A tryptophan on a loop was the landmark of this site on a TIGR00725 family protein from Gammaproteobacteria. Beside it lay a largely nonpolar helical surface with polar and charged edges, and against these sat an 83-residue minibinder. Every structure and outcome here was predicted by computation, and none was tested at the bench.

The target sequence was: MTNNNNKLFRSKQVSLVGNARILDPVIRELSSELGMLIAKNGYSLVCGGLGGVMEAACRGFKQCAETSGVTVGILPSFDAAQANEYIDIVIPTGLDVGRNQLVVASGFATIVIGGGAGTLSEVALASQINKPVILLKGSGGWADKITDDYLDQRENARVYHAHSVSEVITLLKVLETHTDKSGVIGSGHNR

The binder started as: MSPLTRLLGVMEYAMGPDYTDEEAENIEIDAEELLELAKDPFTRRFMKVMLKIFEKQAPDDEDEPLNVKRFMKILKEVLEKLQ

This is the structural model for those sequences.
């Protein structure tokens, strides 16, 4: 991570979106396993800071014994106490649903687990602002319903279909190198 | 508040998860506001992406809630007026 003293370095961060309530224990386990692997690979995890998929992933993240990454919760309210207990950095924005733009913009990629109409909007936003989307297939909701590789007519950002948590991590490793080579450092992520 | 942020607020209200069919029929969706928001090119492109995703996956899907289908129909009509 620190092999180049002439560059600005910061931990790479990924965005996670998904159901605020988990009805299926398999989804809780998948979310937790993903969170742990994100931590093991030195990424920071950015989410809405609340329950469900977000909390399960943050819990899994915190089970990793050693990581250079942190969990970041970008909350809709001004009340920092609403953050799930596994958030390292709490940002109480008071922006209500407007905070979703910050969550999506903060990662070099957006990982989607399940999701209803709110998640659909976050996928569309990621596409609109040129952020790749990784859909965890088998997680239900819009993560399963979306089958296209591009959502914008001129291919702004690709949608990836991962069939396991391990495949999500493989995609993140590929995507972090493309993002670094194509972007100006300072646009919402760092290694 | 940006046009996109205002649209996200409208969507959270209109496409909420817990409406009965009767409630869904009576949700007020302000097409004139959506048309005004669609004048912003960034917001209009977001609307088009939303509609594309929905139409491919759910045009006749009986499992999609009525309020979501209503909102998307109105969104489509708004975008058609701008073409």
């Amino acid at each position: 991570m620190t092999n180049n003293n002439n560059k600005l370095f910061r931990s790479k961060q990924v965005s996670l979106v998904g159901n605020a309530r988990i009805l299926d224990p398999v989804i809780r386990e998948l979310s937790s396993e993903l969170g742990m692997l994100i931590a093991k690979n030195g990424y920071s995890l950015v989410c809405g800071g609340l329950g469900g998929v977000m909390e399960a992933a943050c819990r899994g993240f915190k089970q990793c014994a050693e990581t250079s990454g942190v969990t970041v919760g970008i909350l809709p309210s001004f009340d920092a106490a609403q953050a799930n207990e596994y958030i390292d950095i709490v940002i109480p924005t008071g922006l209500d649903v407007g905070r979703n733009q910050l969550v999506v913009a903060s990662g070099f990629a957006t990982i989607v687990i399940g999701g209803g109409a709110g998640t659909l909007s976050e996928v569309a936003l990621a596409s609109q602002i040129n952020k790749p989307v990784i859909l965890l297939k088998g997680s239900g909701g819009w993560a399963d319903k979306i089958t296209d590789d591009y959502l914008d007519q001129r291919e702004n950002a690709r949608v990836y279909h991962a069939h396991s948590v391990s495949e999500v991590i493989t995609l993140l490793k590929v995507l972090e190198t493309h993002t670094d080579k194509s972007g100006v450092i300072g646009s919402g992520h760092n290694r | 508040m940006s046009p996109l942020t205002r649209l996200l607020g409208v969507m959270e209200y209109a496409m909420g998860p817990d409406y009965t069919d009767e409630e869904a029929e009576n949700i007020e969706i302000d097409a004139e506001e959506l048309l005004e928001l669609a004048k912003d090119p960034f917001t209009r492109r977001f609307m088009k992406v939303m509609l594309k995703i929905f139409e491919k996956q759910a045009p006749d899907d009986e499992d999609e809630p009525l309020n979501v289908k209503r909102f998307m129909k109105i969104l489509k009509e708004v975008l058609e007026k701008l073409q």

The binder's first helix rested on target Val97, Gln101 and Ala117. Its fourth helix crossed the target surface from Ile129 to Leu120 and reached that tryptophan, Trp142. Each trial was built on the best design so far, which I will call the baseline, and judged against it.

Trial 1 paired two binder replacements, p.Gln57His and p.Ala58Asp. Gln57, ending the fourth helix, lay against target Trp142, Lys145 and Ile146 and hydrogen-bonded to Thr147, while Ala58, in the following loop, grazed target Trp142. What the pair produced was unaltered predicted binding. The histidine traded the Thr147 bond for bonds to target Asp148 and the Lys145 backbone, and the aspartate found no steady partner. It was apparently an even exchange, and the baseline stood.

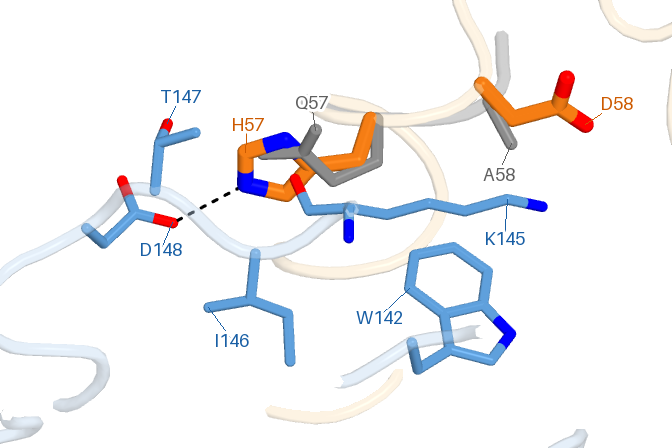
The replacements p.Gln57His and p.Ala58Asp near target Trp142, Lys145, Thr147 and Asp148, with old side chains gray, new ones orange and target residues blue. Dashes in these pictures mark polar contacts in a single prediction; the discussion ignores those that don't recur across predictions.

Trial 2 made p.Leu4His in the first helix, where the leucine leaned on target Gln101. Incorporating it was not expected to alter affinity. The histidine only brushed target Gln101 and Leu125, while binder Phe42 gained contact with Leu125. The leucine's packing may have been minor, or compensated, and the replacement was not kept.

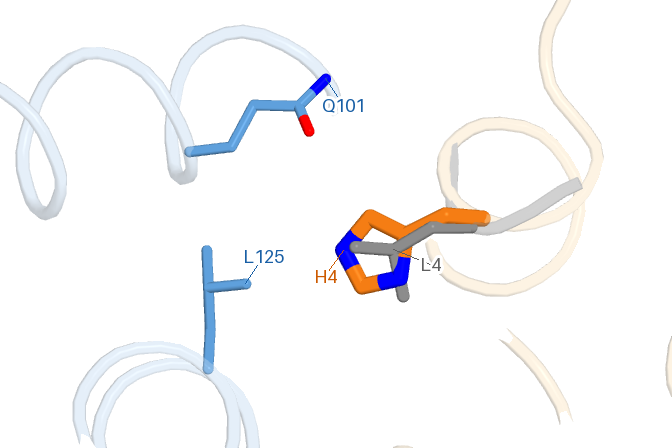
The p.Leu4His replacement beside target Gln101 and Leu125.

Trial 3 was p.Lys52Gln, in the fourth helix. The lysine touched target Leu151 and hydrogen-bonded to its backbone. Following this replacement, the binder was predicted to bind about as strongly as before. Glutamine merely skimmed target Leu151 and Gln153, which suggested that the lysine's bond had been worth little, as is common where water can compete. The baseline stayed.

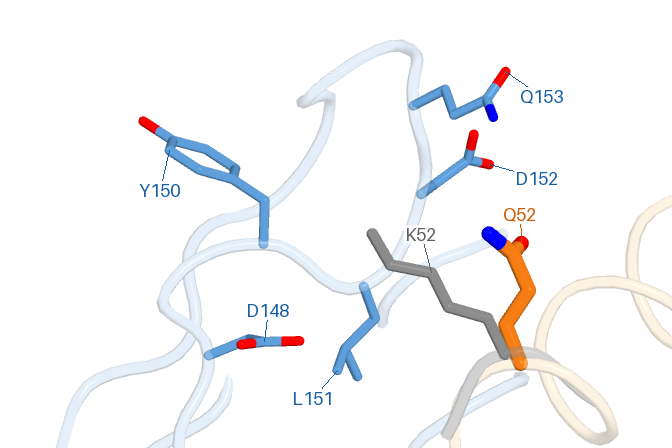
The p.Lys52Gln replacement with target Leu151, Asp152 and Gln153.

Trial 4, p.Gln57Lys, returned to the glutamine that bonded to target Thr147 beside Trp142. With lysine there, modelled binding held steady. The new side chain lay on target Trp142 and Lys145 but gave up Ile146 and the hydrogen bond, while binder Glu64 settled against Trp142. Those shifts perhaps cancelled, and glutamine remained.

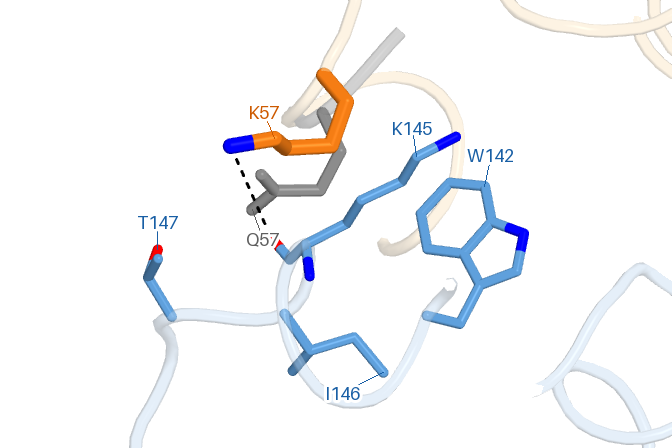
The p.Gln57Lys replacement among target Trp142, Lys145, Ile146 and Thr147.

Trial 5 combined p.Arg45Tyr and p.Lys52Val in the fourth helix, where the arginine rested on target Gln128 and the lysine on target Leu151. The prediction was a regression from the baseline, and both were dropped. Tyrosine touched target Gln128, Asp152 and Arg154 and hydrogen-bonded to Asp152, valine had no lasting contact, and binder Asp18 gained a salt bridge to target Arg21. New contacts thus did not guarantee a better design, and the loss could not be assigned to either replacement alone.

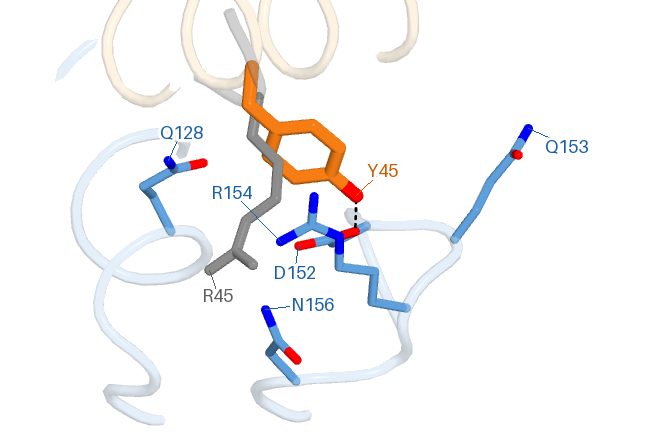
The p.Arg45Tyr replacement near target Gln128, Asp152 and Arg154.

Trial 6 introduced p.Met50Asn midway along the fourth helix, where methionine covered target Leu120, Ser121 and Ala124. After this replacement, the modelled binder held on more loosely than the baseline did. Asparagine scarcely reached those residues, and binder Lys52 lost its packing against target Leu151. A short polar amide probably could not cover this mostly nonpolar patch as a long, flexible methionine could, so methionine stayed.

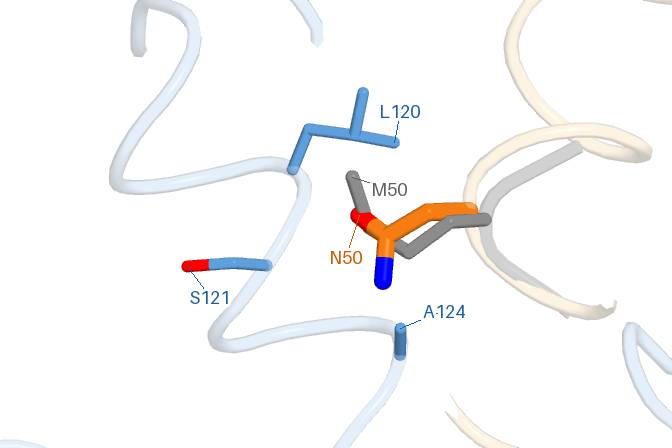
The p.Met50Asn replacement facing target Leu120, Ser121 and Ala124.

Trial 7 was p.Gln57Asn, shortening by one carbon the side chain that touched target Trp142, Lys145 and Ile146 and bonded to Thr147. What it produced was tighter predicted binding, and it entered the baseline. Asparagine still lay on target Trp142 and Lys145, but now hydrogen-bonded to both the backbone and side chain of Thr147, and to Asp148. Binder Glu64 also came against Trp142, although that had happened with Lys57 to no benefit. The likelier reason was that the shorter amide matched the target loop's polar groups in a way that glutamine, histidine and lysine had not.

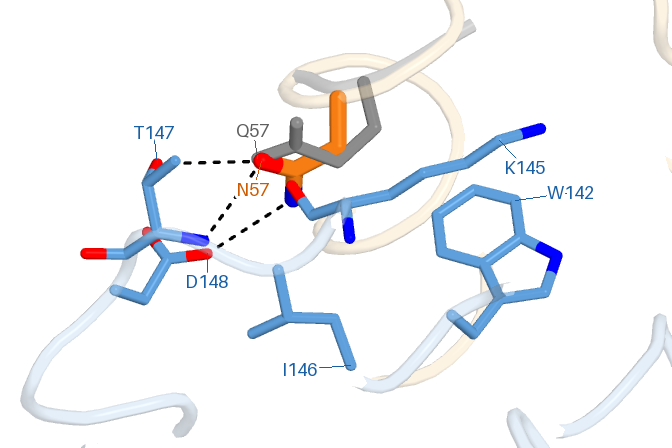
The p.Gln57Asn replacement with target Trp142, Lys145, Thr147 and Asp148.

Trial 8 made p.Arg45Leu. In this baseline, the arginine touched target Gln128 and Arg154, close to the latter's positive charge. Incorporating leucine was predicted to reduce affinity, and it was set aside. Only the Gln128 contact survived. Removing a like-charge pairing might have been expected to help, but arginine's length and polar tip seemingly suited this polar edge better than a short hydrocarbon did.

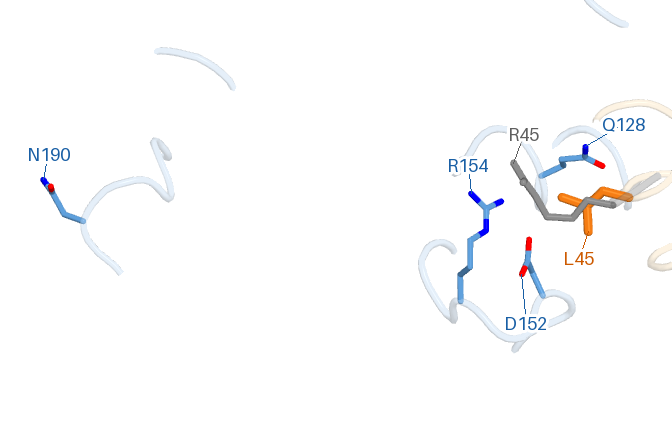
The p.Arg45Leu replacement near target Gln128, Arg154 and Asn190.

Trial 9 joined p.Met15Trp, in the first helix, with p.Met50His. The former methionine touched target Ala117, and the latter target Leu120, Ser121 and Ala124. Following these replacements, the binder was computed to bind more weakly, and neither was retained. Both new residues kept the old partners, and histidine added a hydrogen bond to target Ser121, so the contacts did not explain the loss. Burying a polar ring may have been costly, but so may the tryptophan's bulk.

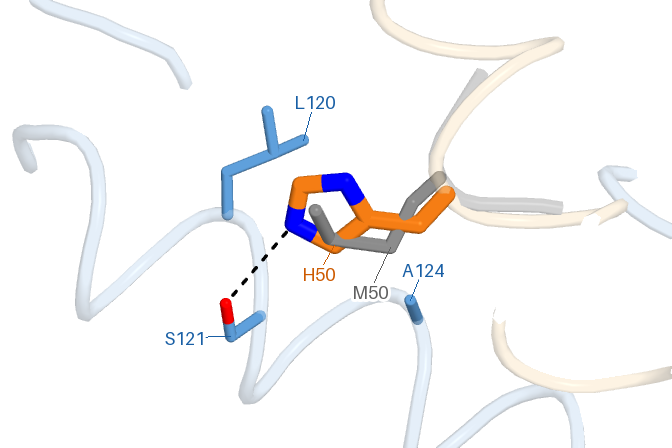
The p.Met50His replacement against target Leu120, Ser121 and Ala124.

Trial 10 brought together p.Arg45Lys and p.Asn57Tyr. The arginine lay against target Gln128 and Arg154, and the asparagine bonded to target Thr147 and Asp148. With this pair, predicted binding weakened, leaving the baseline in place. Lysine reached only Gln128. Tyrosine bonded to the target loop's backbone and Asp148 but missed the Thr147 side chain. Elsewhere, binder Glu64 lost its packing on target Trp142, and binder Lys52 gained a salt bridge to target Asp152. Either the lysine's reduced reach or the tyrosine's size could have been responsible.

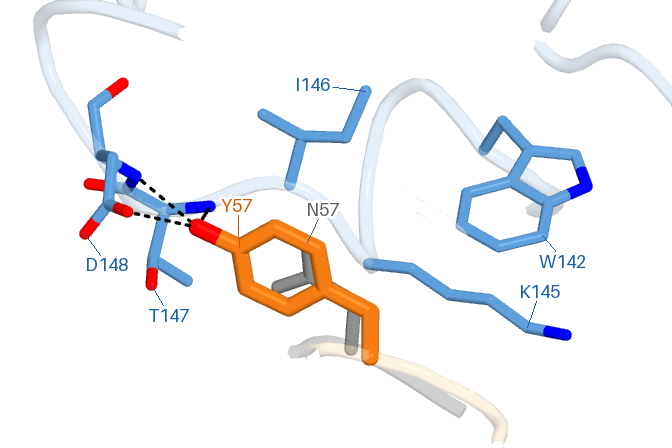
The p.Asn57Tyr replacement beside target Trp142, Thr147 and Asp148.

Trial 11 applied p.Phe42Trp and p.Phe46Ile, a turn apart on the fourth helix. Phe42 touched target Gln128 and Arg191, with a backbone hydrogen bond to Gln128, and Phe46 covered target Ser121, Ala124 and Leu125. The prediction was an improvement on the baseline, and both were carried forward. Tryptophan kept the backbone bond and spread over target Leu125, Gln128 and Ile129, while isoleucine met Ala124, Leu125 and Gln128. Binder Thr5 and Phe54 gained target Gly98 and Leu120 respectively, though binder Leu8 left target Gln101. A larger ring beside a smaller neighbour plausibly seated the helix better, but the credit belonged to the pair.

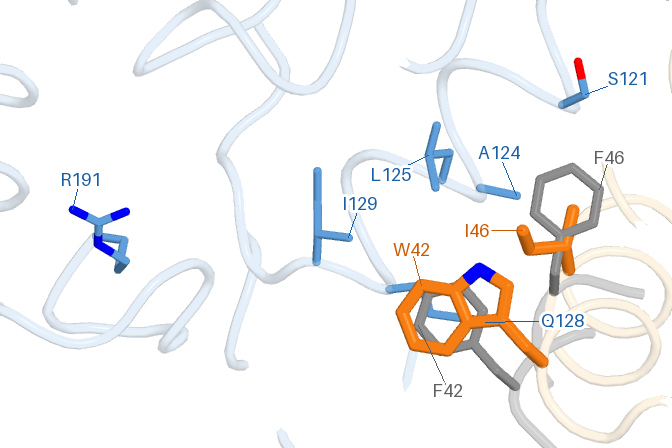
The replacements p.Phe42Trp and p.Phe46Ile with target Ala124, Leu125, Gln128 and Ile129.

Trial 12 coupled p.Lys56Arg with p.Met72Phe. The lysine, in the fourth helix, lay against target Asp148 in a salt bridge, and the methionine, in the fifth, hardly reached target Leu120. After these replacements, the binder was predicted to hold on more tightly than the baseline did, and both were adopted. Arginine preserved the salt bridge, phenylalanine settled onto Leu120, and binder Leu8 regained target Gln101. Fuller burial of the target's leucine was an attractive explanation, although neither replacement was tried alone.

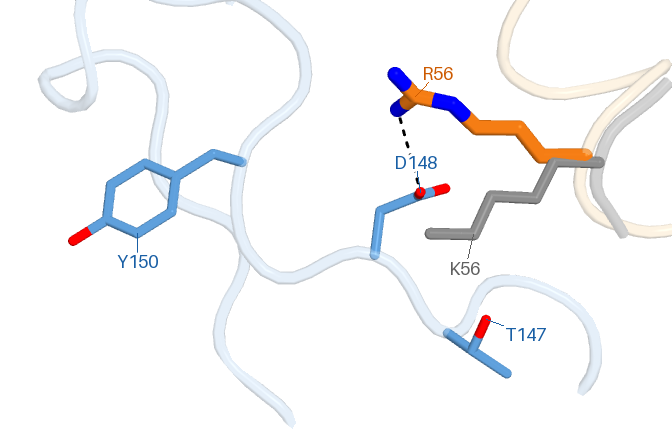
The p.Lys56Arg replacement near target Thr147, Asp148 and Tyr150.

Trial 13 was p.Glu64Phe, in a binder loop. The glutamate touched and hydrogen-bonded to target Trp142 and formed a salt bridge with Lys145. What this replacement produced was weaker modelled binding, so glutamate stayed. Phenylalanine touched both partners but could supply neither polar bond. Binder Phe54, Asn57 and Val68 also lost their packing on target Leu120, Trp142 and Ala117 respectively. The carboxylate had probably helped to anchor this whole corner.

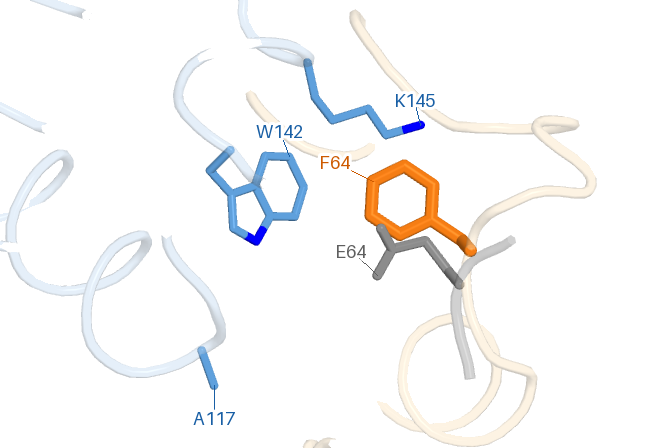
The p.Glu64Phe replacement with target Ala117, Trp142 and Lys145.

Trial 14 combined p.Arg45Asn and p.Ala58Phe. By now the arginine touched target Gln128 and bonded to the Asn190 backbone, and the alanine sat against target Trp142. Incorporating the pair was expected to reduce affinity, and it was discarded. Asparagine bonded to Gln128 instead of Asn190, and phenylalanine made no stable contact. Binder Trp42 gained a backbone bond to target Gln128, but binder Val49 lost touch with that residue, and binder Asp61 lost its salt bridge to target Lys145. Shorter reach at one position or excess bulk at the other may have been the cause.

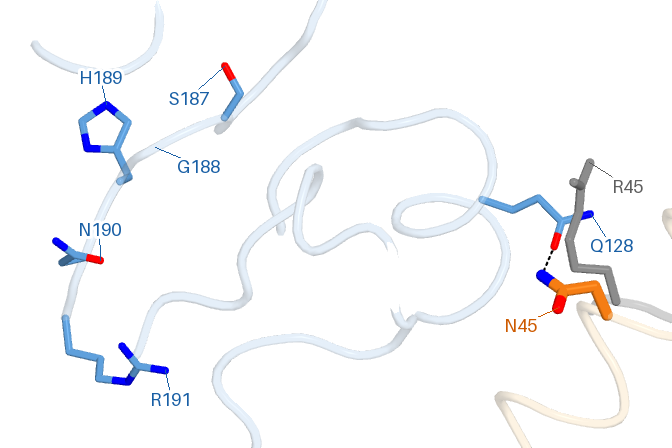
The p.Arg45Asn replacement near target Gln128, Asn190 and Arg191.

Trial 15 made p.Trp42Ala and p.Met50Leu. The tryptophan covered target Leu125, Gln128, Ile129 and Ser187, and the methionine target Leu120 and Ser121. Following these replacements, the binder was predicted to bind far more weakly, and the baseline stood. Alanine had no steady hold on the target, while leucine touched Leu120 and Ala124. Binder Val49 came away from target Gln128, and binder Ile53 and Phe54 from target Leu120. Losing the broad ring may have loosened the helix, though the branched leucine could also have contributed.

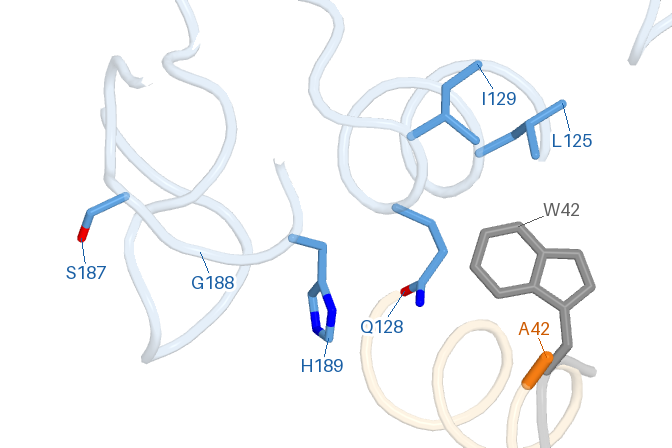
The p.Trp42Ala replacement facing target Leu125, Gln128, Ile129 and Ser187.

Trial 16 paired p.Met50Phe with p.Phe72Ile. Both old residues lay on target Leu120, and the methionine also touched Ser121. With these replacements, computed binding weakened greatly, and neither was kept. The new phenylalanine touched only Leu120, and isoleucine lost steady contact with the target. A rigid ring at one position and a shorter side chain at the other probably spoiled the fit around Leu120, in unknown proportions.

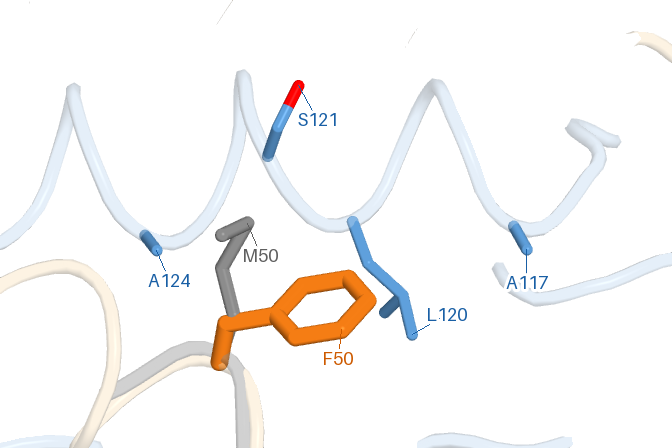
The p.Met50Phe replacement among target Ala117, Leu120, Ser121 and Ala124.

The best design was therefore the one from trial 12, carrying p.Phe42Trp, p.Phe46Ile, p.Lys56Arg, p.Gln57Asn and p.Met72Phe. It was predicted to bind far better than the starting design, with a confidently modelled interface.

Its sequence was: MSPLTRLLGVMEYAMGPDYTDEEAENIEIDAEELLELAKDPWTRRIMKVMLKIFERNAPDDEDEPLNVKRFFKILKEVLEKLQ

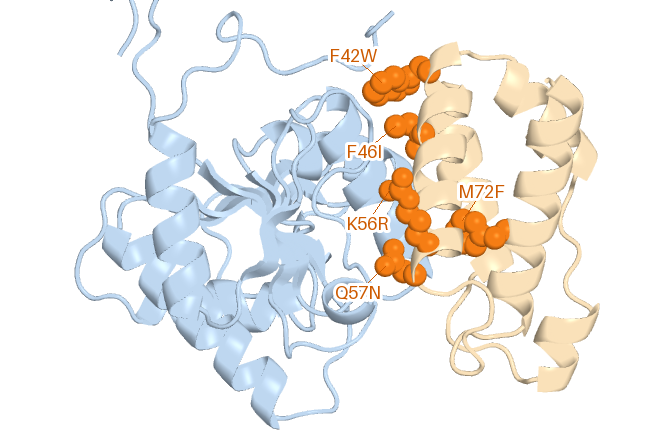
The whole final complex, with the target pale blue, the binder pale orange and side chains that differ from the start as orange spheres.

So what did this target want? The predictions favored a nonpolar binder face along the target helix from Leu120 to Ile129. That meant a broad Trp42 paired with a smaller Ile46, then Val49, and a flexible Met50 joining Ile53, Phe54 and Phe72 around target Leu120. At the target's Trp142 loop they favored well-placed polar groups: binder Asn57 bonding to target Thr147 and Asp148, a positive residue at binder position 56 facing Asp148, and binder Glu64 engaging target Trp142 and Lys145. Near target Gln128 they favored the binder's long Arg45, since every design that replaced it fared worse. Binder positions 4 and 52 each tolerated a polar replacement.

The predictions argued against a short polar residue at binder position 50, leucine at 45 and phenylalanine at 64, and, from paired replacements only, against shrinking the aromatic residues at 42 and 72. Above all, they favored side chains whose length and chemistry matched the surface opposite, rather than those that simply added contacts.